The target is the cAMP-independent regulatory protein pac2, from Agaricomycetes.

Target sequence: MSSSSTPLRPQNFQSPATHPALHLRDARDAHIVFEAVRLKILPLITRRITAIEREQVVSGNVFVWEEAEHKQGGLERWTDGRRWSQSRMRGDYLFYEEKIETTPEEKEAKAARRARKTLDPFSYQPTPTRRQDRPSKLDGLTKQTYSTHVHVSNTEPPRKWHIVAYFSVYPALPLCAHLL

Starting minibinder sequence: SRLEELKRQYARMTRELLAFKAEVGRRVAAGELTDEEIEANFEKAVQAFYPMNDVLIELVRLSQ

Predicted starting complex, target first:
Amino acid sequence: MSSSSTPLRPQNFQSPATHPALHLRDARDAHIVFEAVRLKILPLITRRITAIEREQVVSGNVFVWEEAEHKQGGLERWTDGRRWSQSRMRGDYLFYEEKIETTPEEKEAKAARRARKTLDPFSYQPTPTRRQDRPSKLDGLTKQTYSTHVHVSNTEPPRKWHIVAYFSVYPALPLCAHLL
Amino acid sequence: SRLEELKRQYARMTRELLAFKAEVGRRVAAGELTDEEIEANFEKAVQAFYPMNDVLIELVRLSQ
């Protein structure tokens, strides 16, 4: 009974993510996640996520997927349906900043919000910091990827596994609105 | 057992973080939070990640 191999992820979680809420600090965290997947503590992604599921991707979501070489039931690529910058290498990770296509109304609302905040006499908005140098939109996701070969068993060749992690300042905001 | 206890702890921590994030999302969609409040709630979520990562590391260690 206590030796169940039930995944740690709650069963009522609707997203197909390997983990709904992880923050990857460095490559050691990625290797811990890969090992958790190898040990079946966390699930390996074995199918393409649907268009609805792609819309539900939020900050903290982490996916581990296996690259297929032939007809072995892996994936050839990861697709999340979003627009991304060119990759930037930082340490062992490739980073991508989401390019958000905003409507004219959303752009106007954002500008008005910033203008009100700036004009508020009680605003403590400090002198701009390095965060104002971000290449993507304020509400966008950042995608972080890392790849390695994992020996799932001693008798098989290693398989190529990928981790895709998403993060932003505004976790879960678009997804929660859509789920309601 | 210790392993089962850690699994339950990790599952509980994950559920609590998800519930917290879902409530923040609801309040933002309803227009109930200022930008400062949104940032404060993001910081709370980030602080919750560190103990969850520590538990996951221990689970991996005990499962090897």

The structures and outcomes here are all computed predictions, not measurements from an assay.

## Step 1: L18T

For the binder in complex with the target, L18T is predicted to reduce affinity. In the parent, Leu18 on binder helix 1 rests against the target's loop residue Pro20. Threonine is shorter, more polar and less at home in a helix, so it may cover the proline ring poorly, though the variant gives no reliable pose to check. The starting design remains the parent.

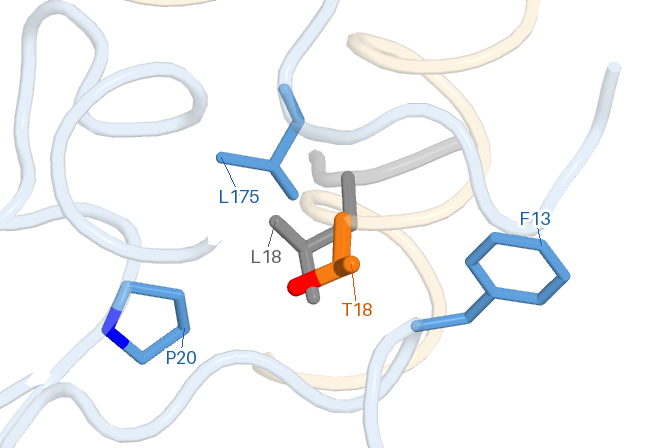
L18T, with the old side chain in gray, the new one in orange, and target residues Phe13, Pro20 and Leu175 in blue. Throughout, dashed lines are the polar contacts of just the one model drawn; the text counts only contacts that most of the models share.

## Step 2: F42N

Relative to the parent, F42N seems to leave predicted complex formation unaffected. Phe42 on binder helix 2 lies against the target's Ser168 and Val169; with asparagine, the binder shifts and this position meets target Pro171 instead. That loop apparently has no strict need for an aromatic partner. The substitution is not kept.

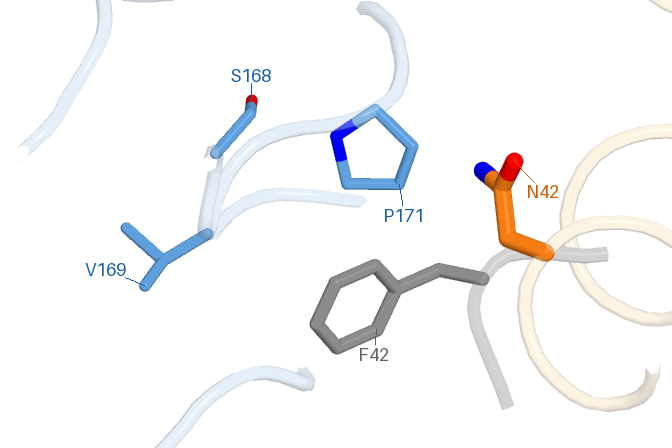
F42N beside target residues Ser168, Val169 and Pro171.

## Step 3: L59R

When you put L59R into the binder, predicted affinity falls. Leu59 on binder helix 2 makes a hydrophobic contact with the target's Leu8. The arginine variant cannot be placed with confidence, but a charged group is plausibly a poor match for this nonpolar neighbour. The parent keeps its leucine.

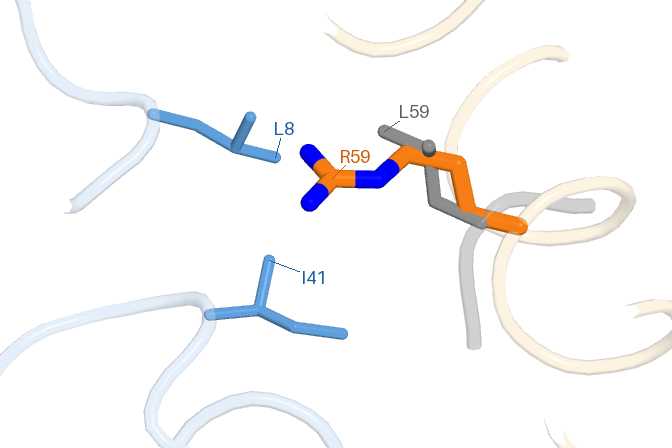
L59R laid onto the parent's pose, with target residues Leu8 and Ile41.

## Step 4: Q64F

Due to Q64F, the modelled interaction is undermined. Gln64, at the binder's C-terminus, hydrogen-bonds to Glu35 on a target helix. Phenylalanine cannot make that bond and would bring a bulky ring near a carboxylate. Without a dependable pose, it is unclear whether either explains the result. The parent is unchanged.

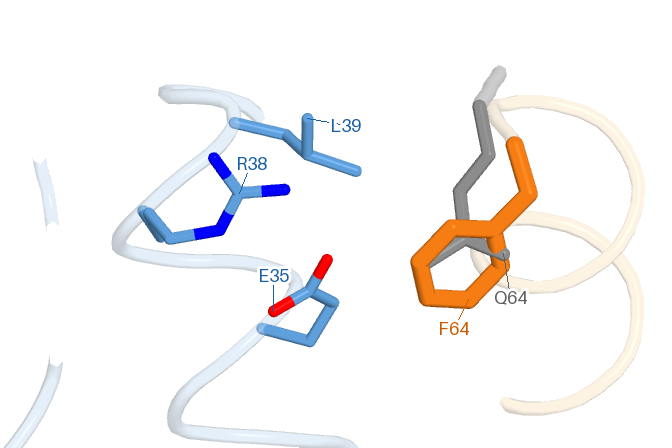
Q64F near target residues Glu35, Arg38 and Leu39.

## Step 5: V60Y

For the complex, V60Y is predicted to be a strongly affinity-reducing change. Val60 on binder helix 2 sits against the target helix at Glu35 and Ala36. An alanine lets a neighbouring helix approach closely, so there is probably little room for a tyrosine ring. No convincing pose emerges, and valine stays.

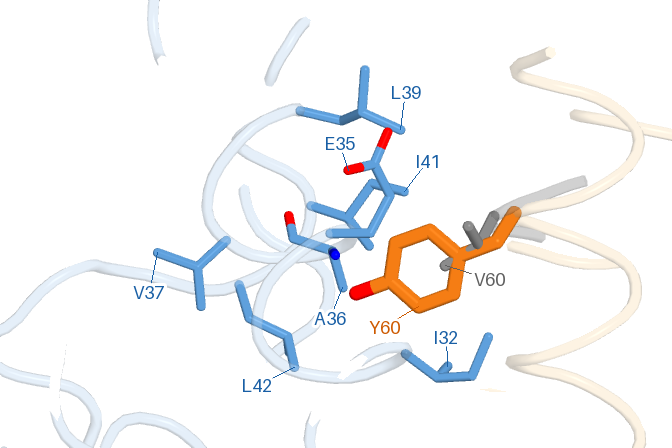
V60Y laid onto the parent's pose, among target residues including Ile32, Glu35, Ala36 and Leu39.

## Step 6: Y10F

Relative to the parent, Y10F is predicted to favor complex formation by a wide margin. Tyr10 on binder helix 1 contacts the target's Leu8 and His19 and hydrogen-bonds to the histidine. Without the hydroxyl, the pose shifts: Phe10 keeps the His19 packing, while binder Thr14 now both touches and hydrogen-bonds to His19. The histidine may be better served by a plain ring and a separate polar partner. Y10F becomes the parent.

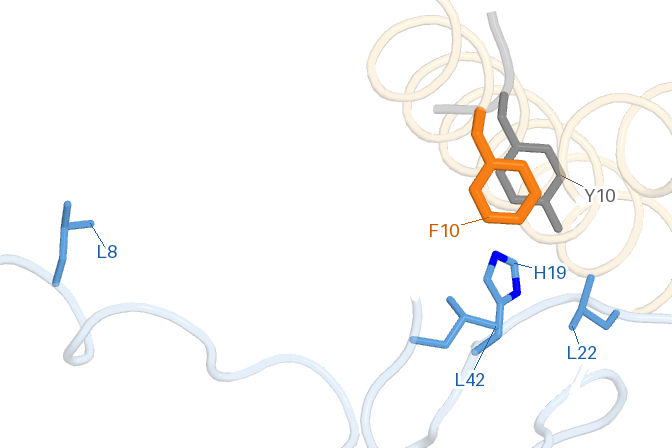
Y10F with target residues Leu8, His19, Leu22 and Leu42.

## Step 7: T14L

When you put T14L into the binder, computed affinity falls sharply. Thr14 on binder helix 1 lies against the target's His19 and Pro20 and supplies the hydrogen bond just described. Leucine removes the hydroxyl and adds bulk. Either could be responsible, and the variant's placement is too uncertain to separate them. Threonine is retained.

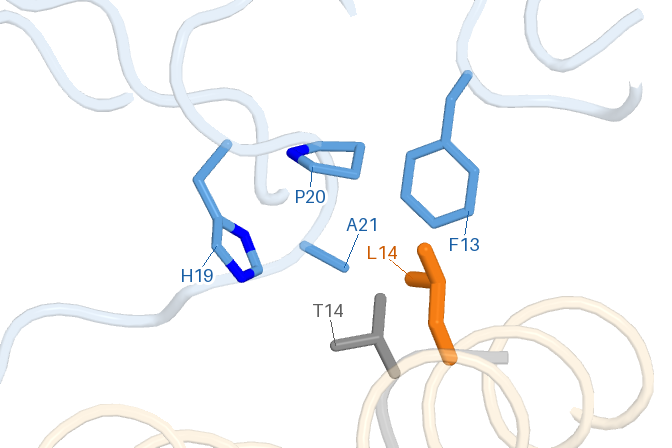
T14L beside target residues Phe13, His19, Pro20 and Ala21.

## Step 8: Q64T

With Q64T, the predicted strength of the interaction is essentially undisturbed. The binder's terminal residue trades its hydrogen bond to target Glu35 for packing against target Leu39, and in the shifted pose binder Leu56 reaches target Ala36. The bond therefore looks replaceable, which suggests that phenylalanine's problem here went beyond losing it. The parent keeps Gln64.

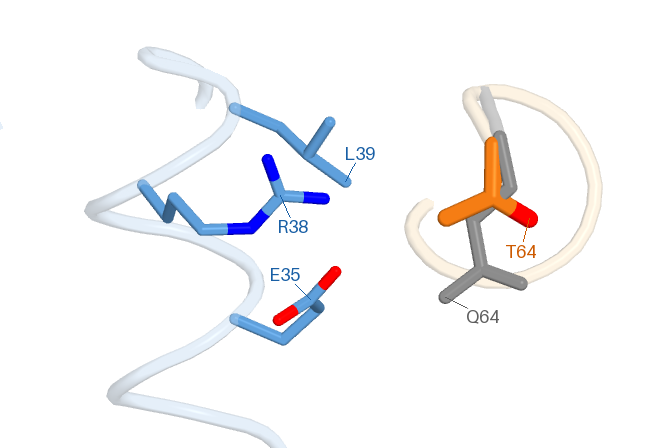
Q64T near target residues Glu35, Arg38 and Leu39.

## Step 9: S63L

For the binder in complex with the target, S63L is predicted to be affinity-neutral. Ser63, at the end of binder helix 2, only grazes the target's Leu39 and Ile41. Leucine makes a fuller contact with Ile41 as the pose adjusts, but nonpolar contact at a helix end, which tends to fray, may be worth little. It is not carried forward.

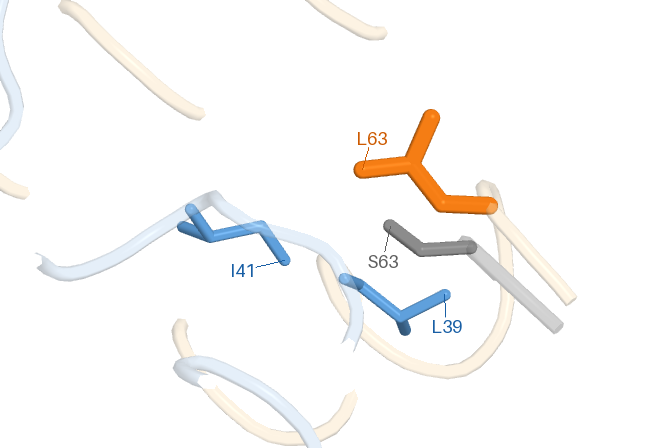
S63L with target residues Leu39 and Ile41.

## Step 10: I38V

Compared with the parent, I38V seems to leave modelled complex formation about where it was. Ile38 on binder helix 2 has no consistent target contact in this parent, and valine, in a shifted pose, merely brushes the target's Pro171 and Ala172. There is presumably little to lose by trimming so loosely engaged a side chain. Isoleucine stays.

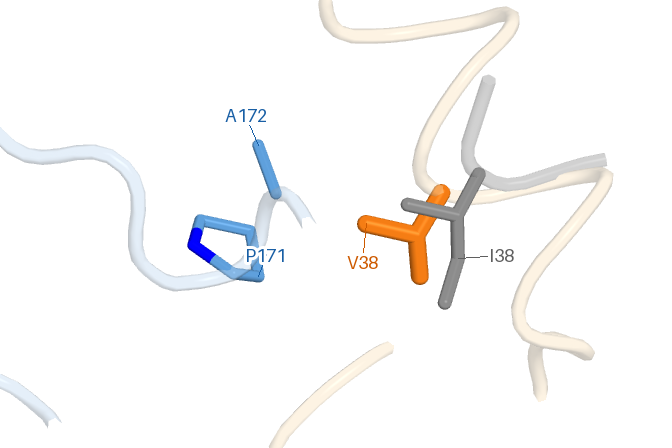
I38V near target residues Pro171 and Ala172.

## Step 11: F42M

When you put F42M into the binder, predicted affinity holds. In this parent, binder Phe42 lies against the target's Cys176; methionine keeps that contact and adds target Leu179 as the binder moves. Together with F42N, this suggests a tolerant position whose partners in the target's C-terminal stretch vary with the pose. The parent is unchanged.

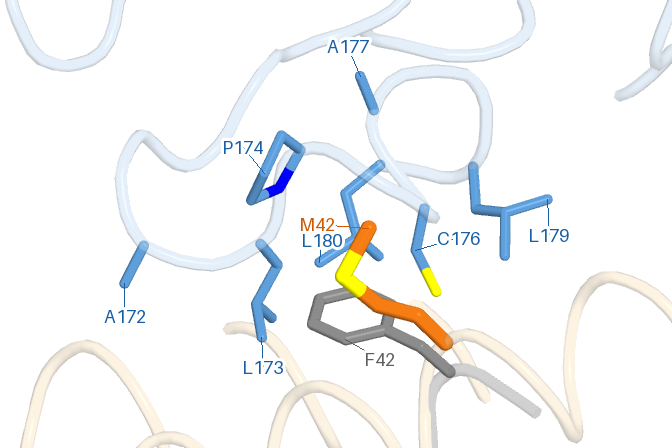
F42M beside the target's C-terminal residues, including Cys176 and Leu179.

## Step 12: V60Y

Due to V60Y, now in the Phe10 background, the predicted interaction is severely undermined. Where binder Val60 meets the target's Glu35 and Ala36, tyrosine meets Glu35 and Leu39, and the binder is displaced. Binder Leu56 loses target Leu42, and binder Gln64 loses its hydrogen bond to Glu35. New contacts, from binder Val46 to target His23 and from binder Phe49 to target Leu24 and Asp29, do not compensate. This again points to a site too tight for the ring, and valine stays.

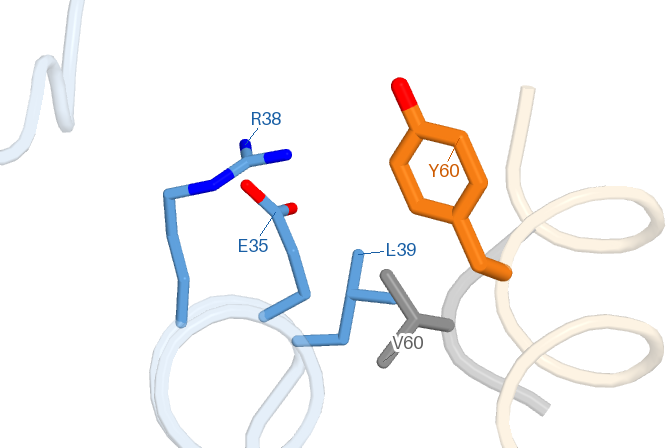
V60Y with the parent laid onto the new pose, showing target residues Glu35, Arg38 and Leu39.

## Step 13: F10I

For the complex, F10I is computed to reduce affinity greatly. Binder Phe10 rests against the target's His19, which isoleucine hardly reaches. The pose shifts, bringing binder Lys21 to target Pro171 and binder Phe42 to target Val169, without making up the loss. A short, branched side chain probably cannot replace the ring's flat face against the histidine. Phe10 is retained.

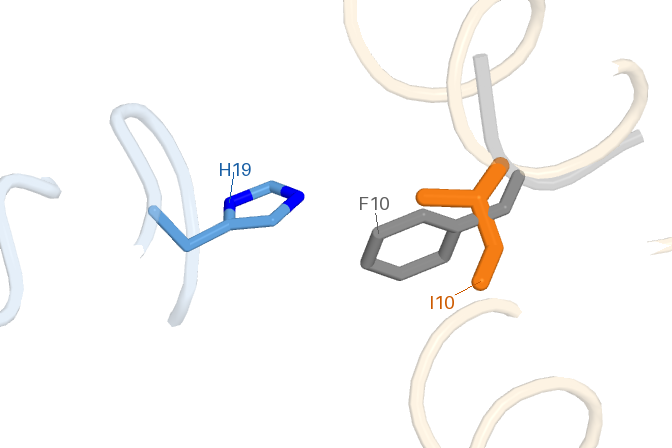
F10I with the parent laid onto the new pose, showing target residue His19.

## Step 14: L59I

Relative to the parent, L59I is predicted to favor complex formation. Binder Leu59 contacts the target's Ile41 in this parent, whereas isoleucine engages both Ile41 and Leu8. As the pose shifts, binder Glu4 meets target Ser5 and hydrogen-bonds to the backbone of target Thr6, while binder Lys7 hydrogen-bonds to Ser5. Binder Thr14 gives up target Pro20, and binder Leu56 gives up target Leu42. The different branching may help seat the target's N-terminal segment while keeping the site nonpolar, as arginine could not. The new parent carries Y10F and L59I.

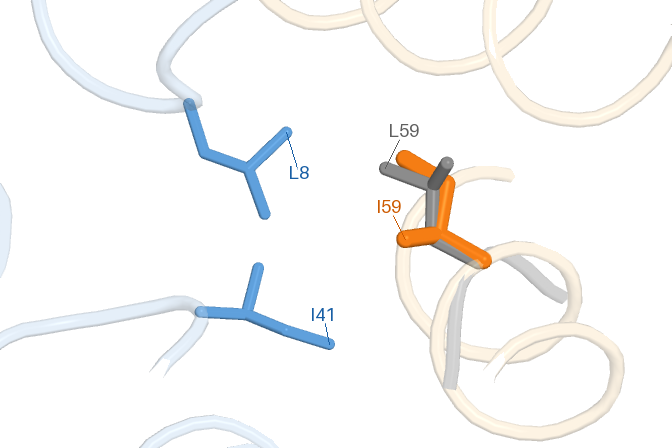
L59I with the previous parent laid onto the new pose, showing target residues Leu8 and Ile41.

## Step 15: F10M

When you put F10M into the binder, expected affinity falls. Binder Phe10 now touches both Leu8 and His19 of the target, and methionine keeps only His19. Taken with the isoleucine and tyrosine results, this suggests that hydrophobicity alone is not enough and that the site prefers an aromatic ring without a hydroxyl. Phenylalanine stays.

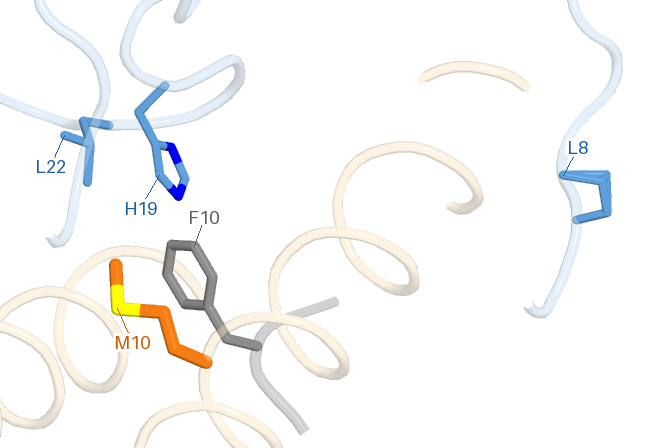
F10M with target residues Leu8, His19 and Leu22.

## Step 16: I57V

With I57V, the modelled interaction is undisturbed. Ile57 on binder helix 2 leans on the target's helical Ile32, and valine preserves the contact. The extra carbon of isoleucine appears to contribute little, so either branched hydrophobic residue seems to serve. The parent keeps Ile57.

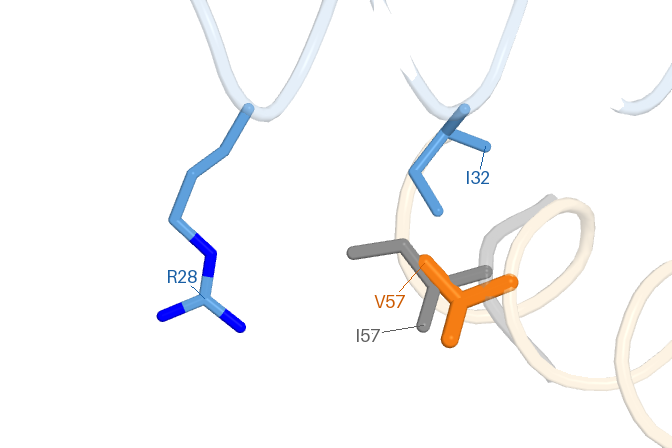
I57V beside target residues Arg28 and Ile32.

## Step 17: F49A

For the binder in complex with the target, F49A is predicted to enhance affinity. Phe49 on binder helix 2 covers the target loop at Ala21, Leu22 and His23, while alanine touches only His23. Helix 1, however, gains contacts: binder Leu17 meets target Ala21, binder Lys21 hydrogen-bonds to His23, and binder Val28 reaches target Pro171. The ring may have been keeping the loop from these other helix 1 partners. F49A is carried into the parent.

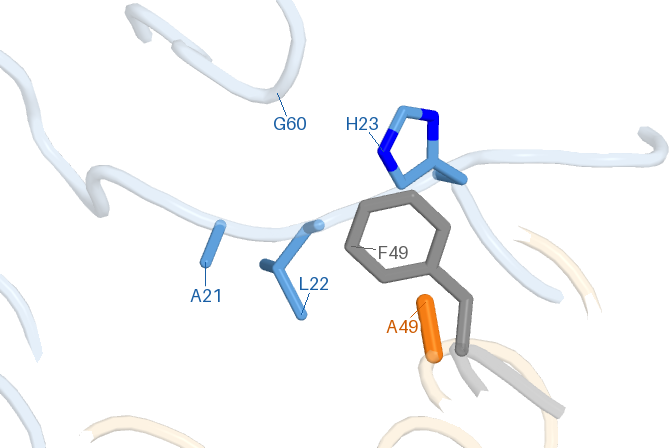
F49A with target residues Ala21, Leu22, His23 and Gly60.

## Step 18: K7N

Relative to the parent, K7N seems to leave predicted complex formation unaffected. Lys7 on binder helix 1 hydrogen-bonds to the target's Ser5 and lies along Thr6 and Leu8. Asparagine keeps only Leu8, and binder Glu4 also loses its contacts with Ser5 and Thr6. These peripheral interactions therefore look dispensable, and are unlikely to be the main reason for the gain from L59I. The parent keeps Lys7.

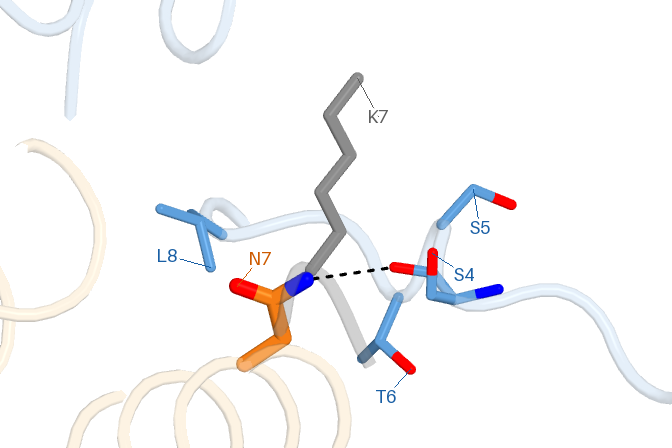
K7N near target residues Ser4, Ser5, Thr6 and Leu8.

## The resulting design

The best design of the series carries Y10F, F49A and L59I. It is predicted to bind far better than the start, with a confidently modelled interface.

Final sequence: SRLEELKRQFARMTRELLAFKAEVGRRVAAGELTDEEIEANFEKAVQAAYPMNDVLIEIVRLSQ

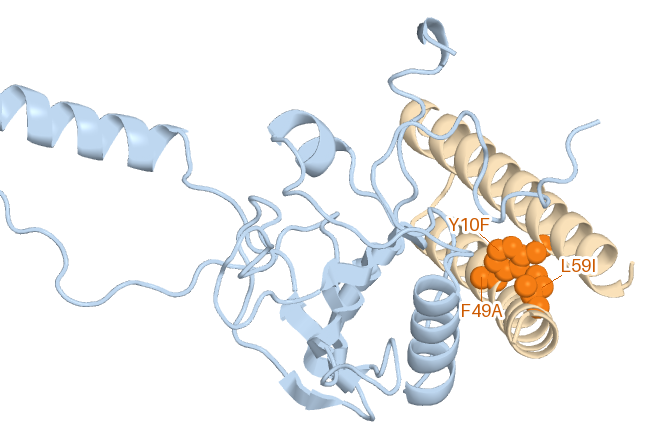
The whole final complex, with the target in pale blue, the binder in pale orange, and the side chains changed by Y10F, F49A and L59I as orange spheres.

## What this target wants from a binder

The predictions favor a close fit to the target loop from His19 to His23. On binder helix 1, that means phenylalanine at position 10 rather than tyrosine, isoleucine or methionine, a small hydrogen-bonding threonine rather than leucine at 14, and leucine rather than threonine at 18, against target Pro20. On helix 2, alanine is favored over phenylalanine at 49, apparently because it lets binder Leu17 and Lys21 engage the same loop.

Along the target helix from Ile32 to Ala36, and at target Leu8, the predictions favor aliphatic side chains: isoleucine or valine at binder position 57, isoleucine at 59 and valine at 60. The final model also places binder Leu56 on target Ile32, hydrogen-bonds binder Asn53 to target Asp29 and the His23 backbone, and pairs binder Asp54 with target Arg25 in a salt bridge, although no substitution tests those positions.

Binder positions 7, 38, 42 and 63 tolerate the substitutions tried without predicted gain, and 64 accepts glutamine or threonine. The predictions argue against arginine at 59 and phenylalanine at 64, and most strongly against tyrosine at 60 or any loss of the ring and hydroxyl that binder Phe10 and Thr14 present to the target's His19.